# Substitutions in a minibinder against a DUF4304 domain-containing protein

The target is a DUF4304 domain-containing protein from Bacillaceae.

Target sequence: MLADQRREMLIALKEVVIPVLRRQGFKGSLNHFRRRNENNIDLITFQFNKWGGSFIVELAVCPKEGTTMIWGEEILPNKVTAHHMNNRYRLGSKSID

Starting minibinder: QNSFTPREQATQLAAILAPLAEMMENGDQTGIRRLIRSSPMFAPYDEEDEDDEEFARRYREYFDDYDDDDDDDDDQ

Co-folded model of the target and the binder:
């Protein structure tokens, strides 16, 4: 079942990955993690495929004040996610054949 | 080759996210790109300039249940 694959992936991430992020100083839960540093905010955001177990992880670095969207909306430091940033690093699980 | 299991993927992701987080803190963009590109399990995607509406719609389609933590309270 597709829902089972997604559930298994979420469980694995919560058990294995999230503790590592929190040890590195990130706060939050799936899907958005923030770490405030002296000069910036580090952002890690997960985007899961609702039909299966694949996912994309987005990484971004934001000014400590937050960011402003191109339409003028200001995103505060406690609300900003990697999805709000134009300059993102993205990685996803590789497909096999 | 077969797909990696969720646990295997999570383990490999954890192994690369720790050094990535350090490189993010240090501003090491070159190191980040190099590490992502060298990953045996994860591949980089092309960068996109999505606006927030495109992202919010795509995000809602995937994970409404997990957008609940605007939790900034620990350091107040």

All structures and binding outcomes here are computational predictions, and none has been measured experimentally.

## Design 1: Gln1Asn, Phe42Gln, Asp49Tyr and Asp68Ala

With Gln1Asn, Phe42Gln, Asp49Tyr and Asp68Ala, the binder is predicted to bind better than the starting design. The pose shifts. Binder Phe42 packed against target Phe55 and Leu91 to Ser93, whereas Gln42 forms backbone hydrogen bonds with target Gly92 and Lys94 and rests on Ile96. Asp49 only grazed the target, but the larger, aromatic Tyr49 lies against target Gln47, Phe48, Asn49 and Ile56. Asn1 gives up a contact with target Ile96, and position 68 remains unengaged. The new pairing and packing plausibly explain the gain, though no substitution is isolated. This design becomes the current lead.

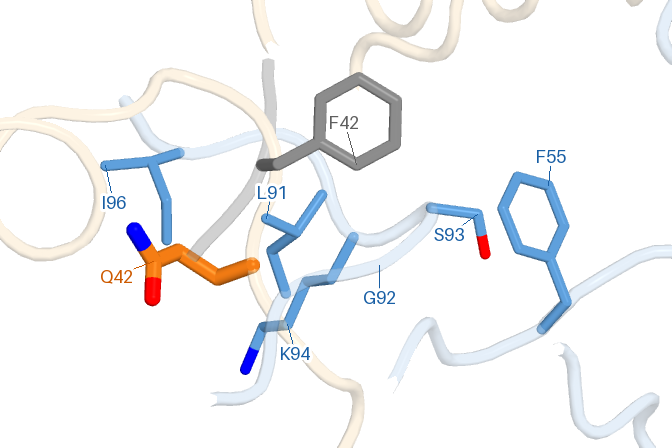
Phe42Gln near target Phe55, Gly92, Lys94 and Ile96, with the old side chain in gray, the new one in orange and target residues in blue. Dashes in these pictures mark polar contacts in a single prediction; the text counts only contacts that most of the models share.

## Design 2: Asp64Gly

Asp64Gly outperforms the current lead in silico. Neither residue holds a steady target contact, so the effect is probably indirect, perhaps through added flexibility or reduced negative charge. Binder Ala18, Arg58 and Tyr59 gain hydrogen bonds to target Gln24, Lys50 and Lys14, respectively, while binder Asp52 lets go of target His83 and Tyr59 of target Arg6. Gly64 joins the earlier substitutions in the current lead.

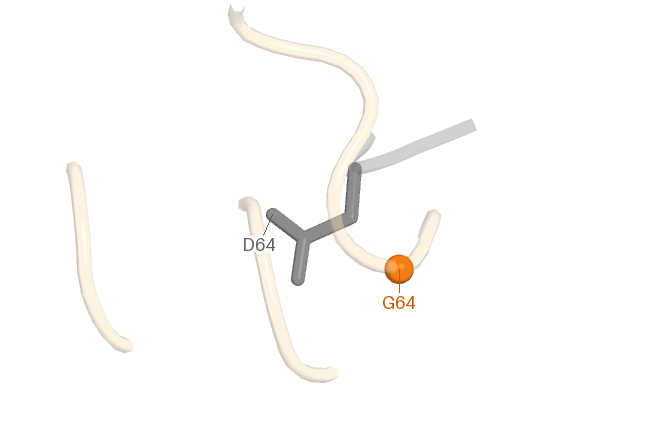
Asp64Gly, with no target residue near enough to be drawn.

## Design 3: Glu25Arg

Glu25Arg leaves predicted binding about the same. Binder Glu25 formed a salt bridge with target Arg35. Arginine brings a like charge there, but still packs against Arg35 and hydrogen-bonds to the backbone of target Gln24. Either this compensates or the bridge contributes little. The current lead keeps Glu25.

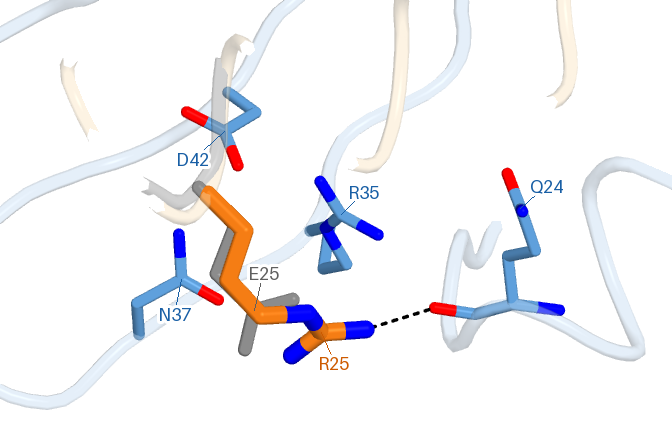
Glu25Arg beside target Gln24, Arg35 and Asp42.

## Design 4: Asp69Tyr

Asp69Tyr performs on a par with the current lead in silico and is not retained. The aspartate, in the binder's acidic tail, had no stable partner. Tyrosine merely brushes target Arg22 and Ser29, apparently burying too little of its ring to matter.

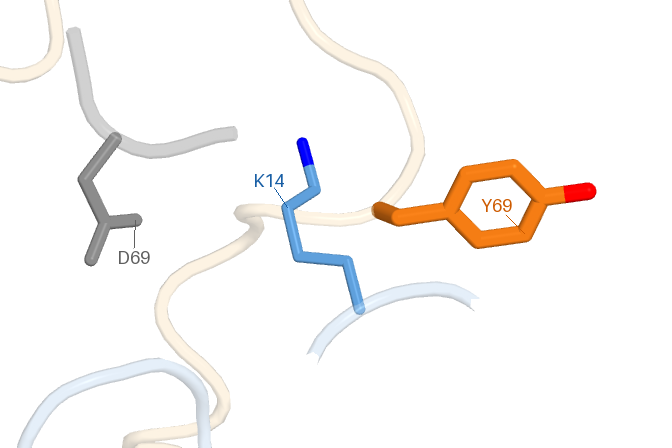
Asp69Tyr near target Lys14, with the old binder superimposed on the new pose.

## Design 5: Tyr59Glu

Predicted binding is essentially unchanged by Tyr59Glu, and the current lead stands. Binder Tyr59 packed against target Lys14 and hydrogen-bonded to it, whereas glutamate forms a salt bridge with that lysine. The two ways of engaging it appear roughly equivalent.

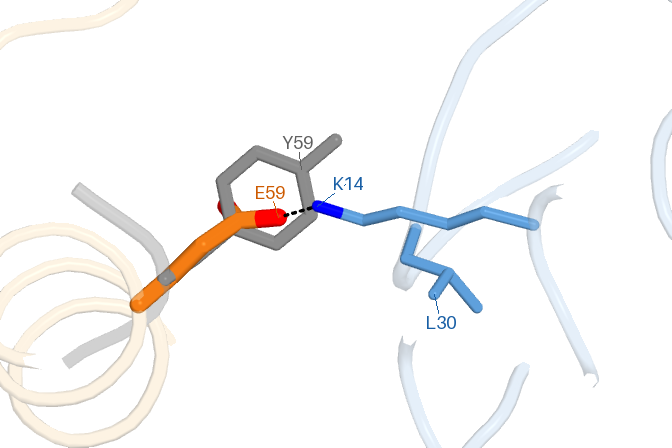
Tyr59Glu with target Lys14 and Leu30.

## Design 6: Ala18Gly, Glu48Arg, Tyr59Phe and Asp67Ile

The combination of Ala18Gly, Glu48Arg, Tyr59Phe and Asp67Ile is predicted to bind far worse. In a shifted pose, binder Gly18 loses the backbone hydrogen bond to target Gln24, and Arg48 loses the backbone pairing and packing that Glu48 had with target Lys50. Phe59, lacking a hydroxyl, leaves target Lys14 for Leu10 and Leu30, while the newly engaged Ile67 meets target Ile18. Glycine may destabilize the binder's first helix and arginine may be repelled by Lys50, but these effects cannot be separated.

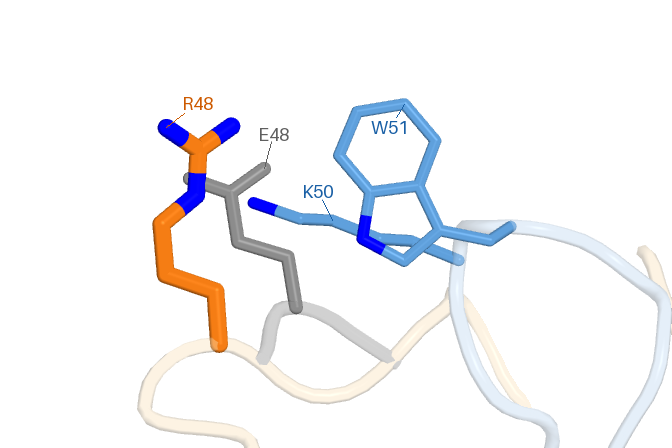
Glu48Arg beside target Lys50 and Trp51.

## Design 7: Asp72Glu

Asp72Glu makes no appreciable difference in silico and is not carried forward. It lengthens a side chain in the binder's tail while preserving its charge, and neither residue touches the target consistently.

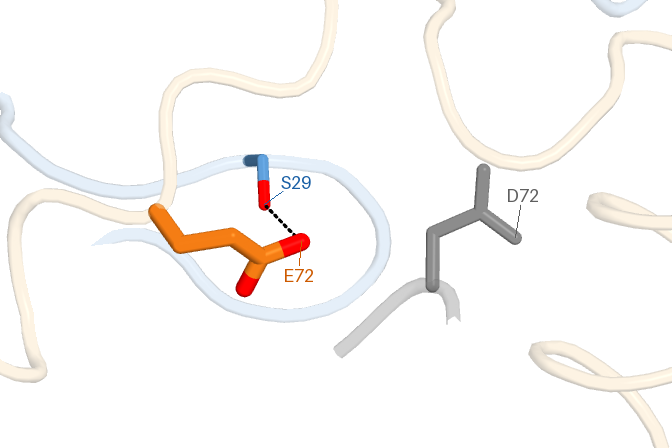
Asp72Glu near target Ser29, with the old binder overlaid on the new pose.

## Design 8: Leu35Ala

With Leu35Ala, the binder is predicted to bind about as well as the current lead, which keeps its leucine. Neither side chain at this position in the second helix engages the target steadily. Binder Tyr49 gains packing on target Phe55 and binder Ala43 loses target Leu91, with no evident net effect.

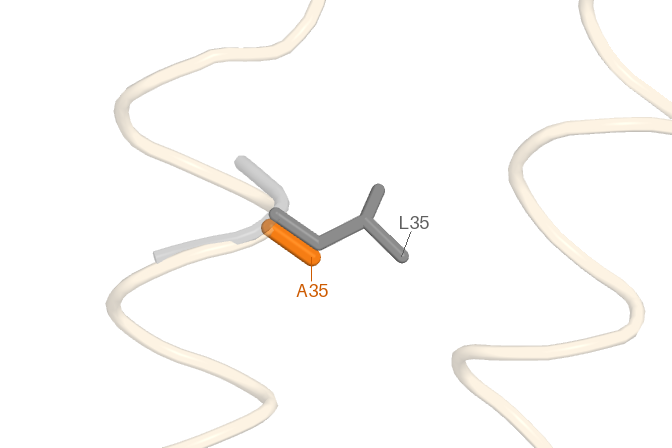
Leu35Ala, with no target residue within drawing distance.

## Design 9: Ala10Val

Ala10Val underperforms the current lead in silico by a large margin. Binder Ala10 fits against target Ala12, Leu13 and Val16, whereas valine trades Val16 for target Phe55. Along the same helix, binder Arg7, Ala18 and Ala21 lose contacts with target Val16, Gln24 and Phe26, respectively. The branched side chain is probably too bulky for this site and disturbs how the helix sits.

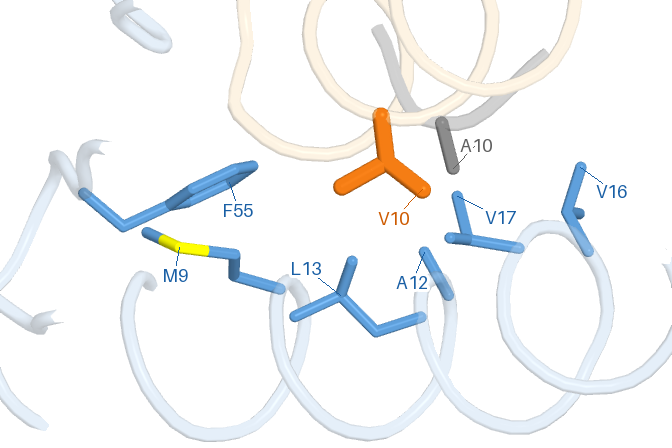
Ala10Val among target Ala12, Leu13, Val16 and Phe55.

## Design 10: Arg7Trp, Ala21Thr, Glu50Arg and Tyr62Glu

Together, Arg7Trp, Ala21Thr, Glu50Arg and Tyr62Glu are predicted to bind worse. Binder Trp7 still packs on target Val16 but forfeits the salt bridge to target Glu15. Arg50 loses the glutamate's bridge to target Arg6, backbone pairing with target Phe48 and packing on Lys50. Glu62 gains a bridge to target Arg7 but gives up the tyrosine's packing on target Arg6 and Leu10. Thr21 preserves the alanine's contacts, so the other substitutions are likelier causes, though none is isolated.

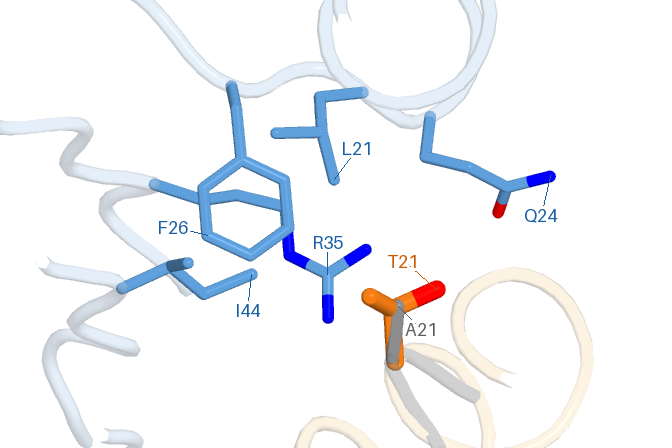
Ala21Thr near target Gln24, Phe26 and Arg35.

## Design 11: Asn1Arg, Arg7Asn, Ala43Met and Pro44Ile

A design carrying Asn1Arg, Arg7Asn, Ala43Met and Pro44Ile is predicted to bind much worse. Position 1 remains marginal, while the short, neutral Asn7 loses the salt bridge to target Glu15 and only skims Val16. Binder Ala43 and Pro44 both packed on target Ile56, and neither replacement does. Met43 also loses target Leu91, keeping only Arg90, and Ile44 keeps only target Lys94. The loop may need compact residues to lie against the target's strands, although the lost bridge could also contribute.

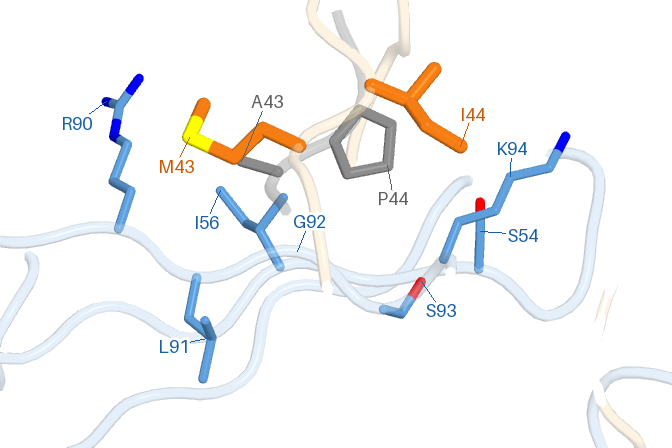
Pro44Ile and Ala43Met near target Ile56, Arg90, Leu91 and Lys94.

## Design 12: Ile32Met, Arg33Tyr, Asp52Ser and Tyr62Glu

Ile32Met, Arg33Tyr, Asp52Ser and Tyr62Glu jointly underperform in silico. Binder Met32 maintains packing on target Tyr89, but Tyr33 largely loses it. The shorter Ser52 drops the aspartate's hydrogen bond to target His32. Glu62 hardly reaches target Arg7, where the tyrosine covered target Arg6, Arg7 and Leu10. Tyr62Glu also appears in Design 10, which suggests that the ring is useful without establishing it.

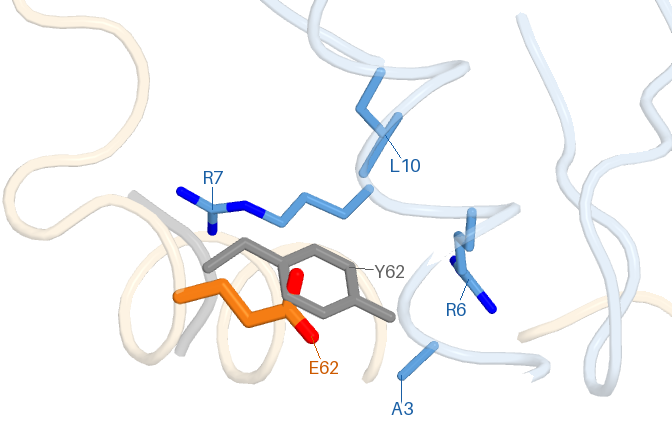
Tyr62Glu facing target Arg6, Arg7 and Leu10.

## Design 13: Gln42Glu

Gln42Glu is predicted to bind worse than the current lead. Glutamate keeps the backbone hydrogen bond with target Lys94 and the packing on Ile96, but loses the backbone bond with target Gly92. Because the two side chains are nearly identical in shape, the added charge may be unsettling the binder loop.

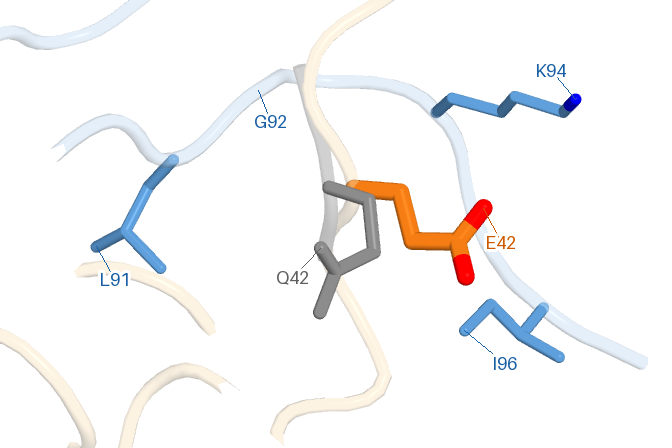
Gln42Glu alongside target Gly92, Lys94 and Ile96.

## Design 14: Glu22Tyr, Gln42Val, Ala43Asp and Glu50Val

Combining Glu22Tyr, Gln42Val, Ala43Asp and Glu50Val gives a design that underperforms severely in silico. The pose shifts, and position 22 stays peripheral. Binder Val42 pairs with target Gly92 but loses the backbone bond to Lys94 and the packing on Ile96. Asp43 leaves target Ile56 and Leu91, hydrophobic residues poorly suited to a carboxylate. Val50 retains backbone pairing with target Phe48 but cannot form the salt bridge to target Arg6. Any of these losses could contribute.

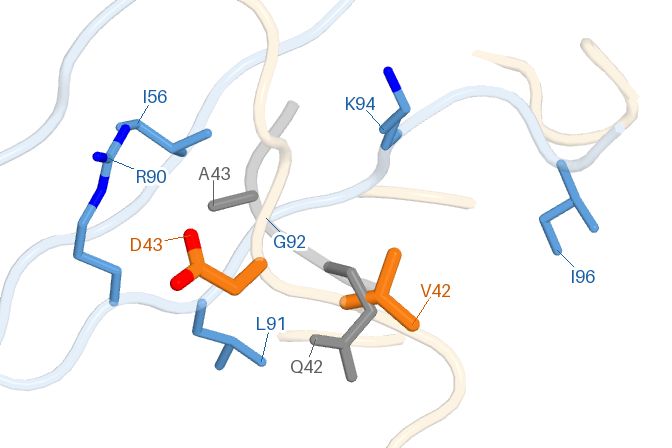
Gln42Val and Ala43Asp near target Ile56, Leu91, Gly92 and Lys94.

## Design 15: Ala14Val

Ala14Val matches the current lead in silico without displacing it. Valine keeps the alanine's contact with target Val17 and adds target Val20, while binder Ala10 loses its packing on target Leu13. This part of the hydrophobic surface seems to have room for a branched residue, though filling it brings no predicted benefit.

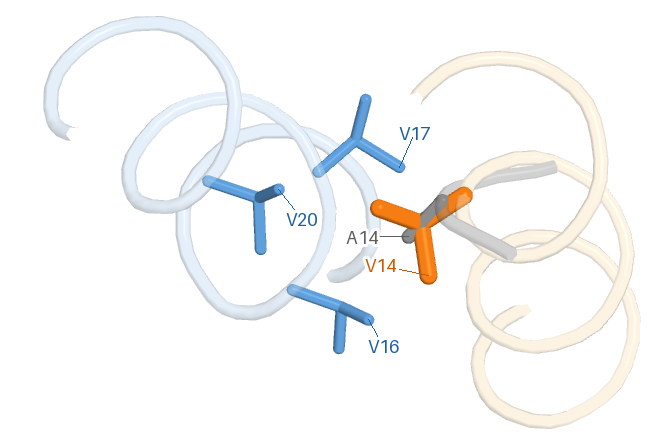
Ala14Val against target Val16, Val17 and Val20.

## Design 16: Ala21Arg

With Ala21Arg, the binder is predicted to bind worse. Alanine packed on target Phe26 and made a backbone hydrogen bond to target Arg35. Arginine keeps Phe26 and reaches target Gln24, but loses that bond and puts a positive charge beside Arg35. Binder Ala14, Leu17 and Ala18 also lose contacts, suggesting that its bulk or charge pries the helix from the target.

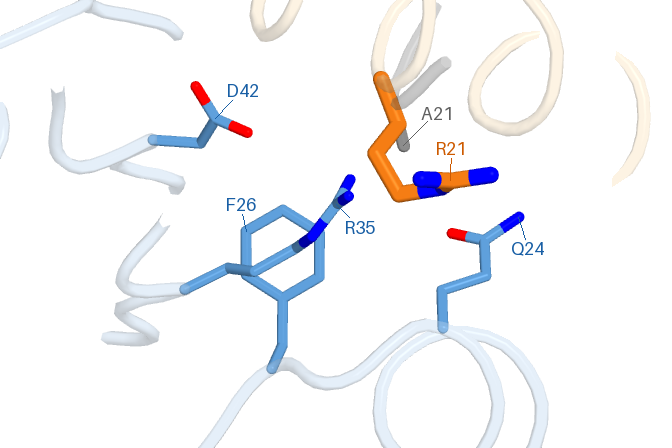
Ala21Arg among target Gln24, Phe26, Arg35 and Asp42.

## Design 17: Ala43Ser

Ala43Ser underperforms the current lead in silico. The alanine's packing on target Ile56, Arg90 and Leu91 dwindles to glancing contact, and binder Pro44 loses target Lys94. Serine is scarcely larger, so its hydroxyl is the likely problem. Taken with the methionine and aspartate designs, this suggests a site that favors a residue both small and nonpolar.

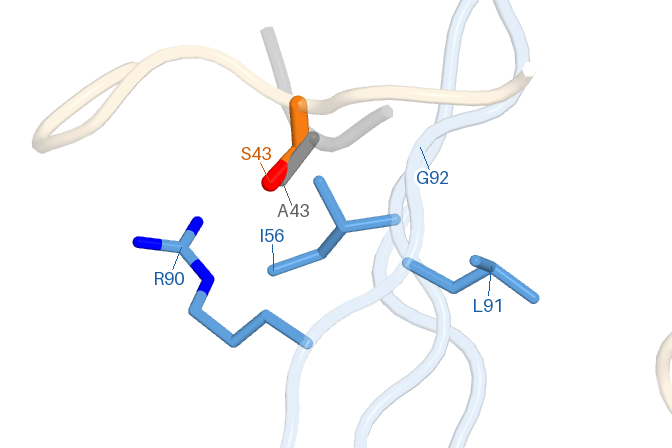
Ala43Ser beside target Ile56, Arg90, Leu91 and Gly92.

## Design 18: Pro6Ser, Leu13Phe, Leu17Arg and Gln42Arg

Pro6Ser, Leu13Phe, Leu17Arg and Gln42Arg together are predicted to bind far worse. The complex cannot be modelled reliably, so only the old contacts are informative. Binder Pro6 packed on target Glu8 and Met9, Leu13 on target Val17, Phe55 and Val57, and Leu17 on target Leu21, while Gln42 paired with the target backbone. Forcing extra bulk and a charge into the hydrophobic interface is a plausible but unproven cause.

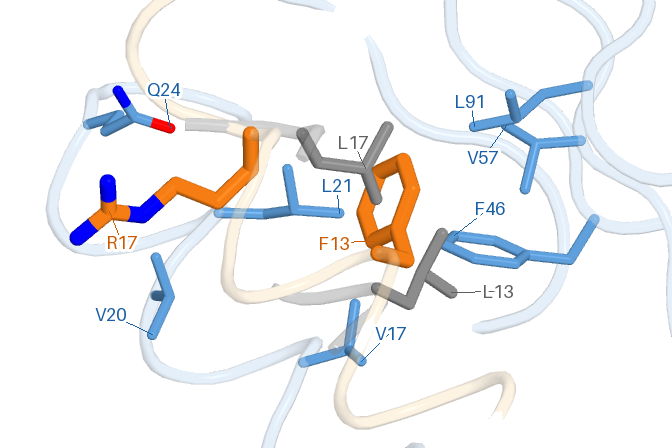
Leu13Phe and Leu17Arg near target Val17, Leu21, Phe46 and Val57.

## The final design and the target's preferences

The best design overall is Design 2, carrying Gln1Asn, Phe42Gln, Asp49Tyr, Asp64Gly and Asp68Ala. It is predicted to bind far better than the starting design, with a confidently modelled interface.

Final sequence: NNSFTPREQATQLAAILAPLAEMMENGDQTGIRRLIRSSPMQAPYDEEYEDDEEFARRYREYFGDYDADDDDDDDQ

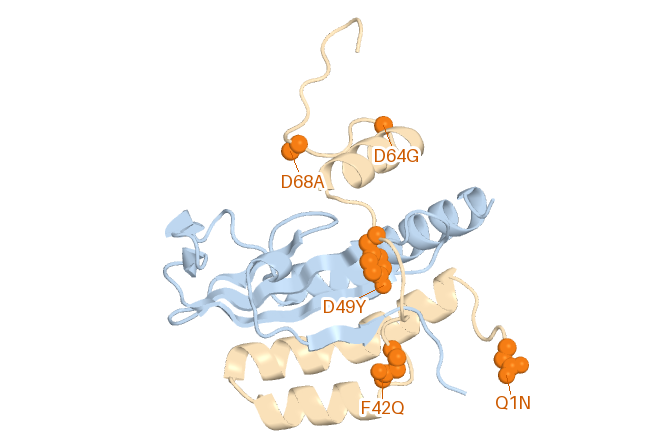
The final complex, with the target in pale blue, the binder in pale orange and the side chains that differ from the start as orange spheres.

The predictions favor a first helix that fits closely against the target's hydrophobic surface, with alanine at binder positions 10 and 21. Leu13, Leu17, Leu20 and Met24 supply further nonpolar packing, though none is varied alone. Position 14 accepts alanine or valine. In the binder loop, neutral Gln42 pairs with the backbone of target Gly92 and Lys94, small Ala43 sits on target Ile56 and Leu91, and Pro44 and Tyr49 extend the packing.

Evidence from combined substitutions more tentatively supports Arg7 opposite target Glu15, Glu48 and Glu50 near target Lys50 and Arg6, and aromatic Tyr62 over target Leu10. Glycine is favored over aspartate at binder position 64, apparently indirectly, while positions 25, 35, 59, 69 and 72 tolerate the single substitutions tried. The predictions argue against added bulk at position 10, arginine at 21, a negative charge at 42 and a polar side chain at 43.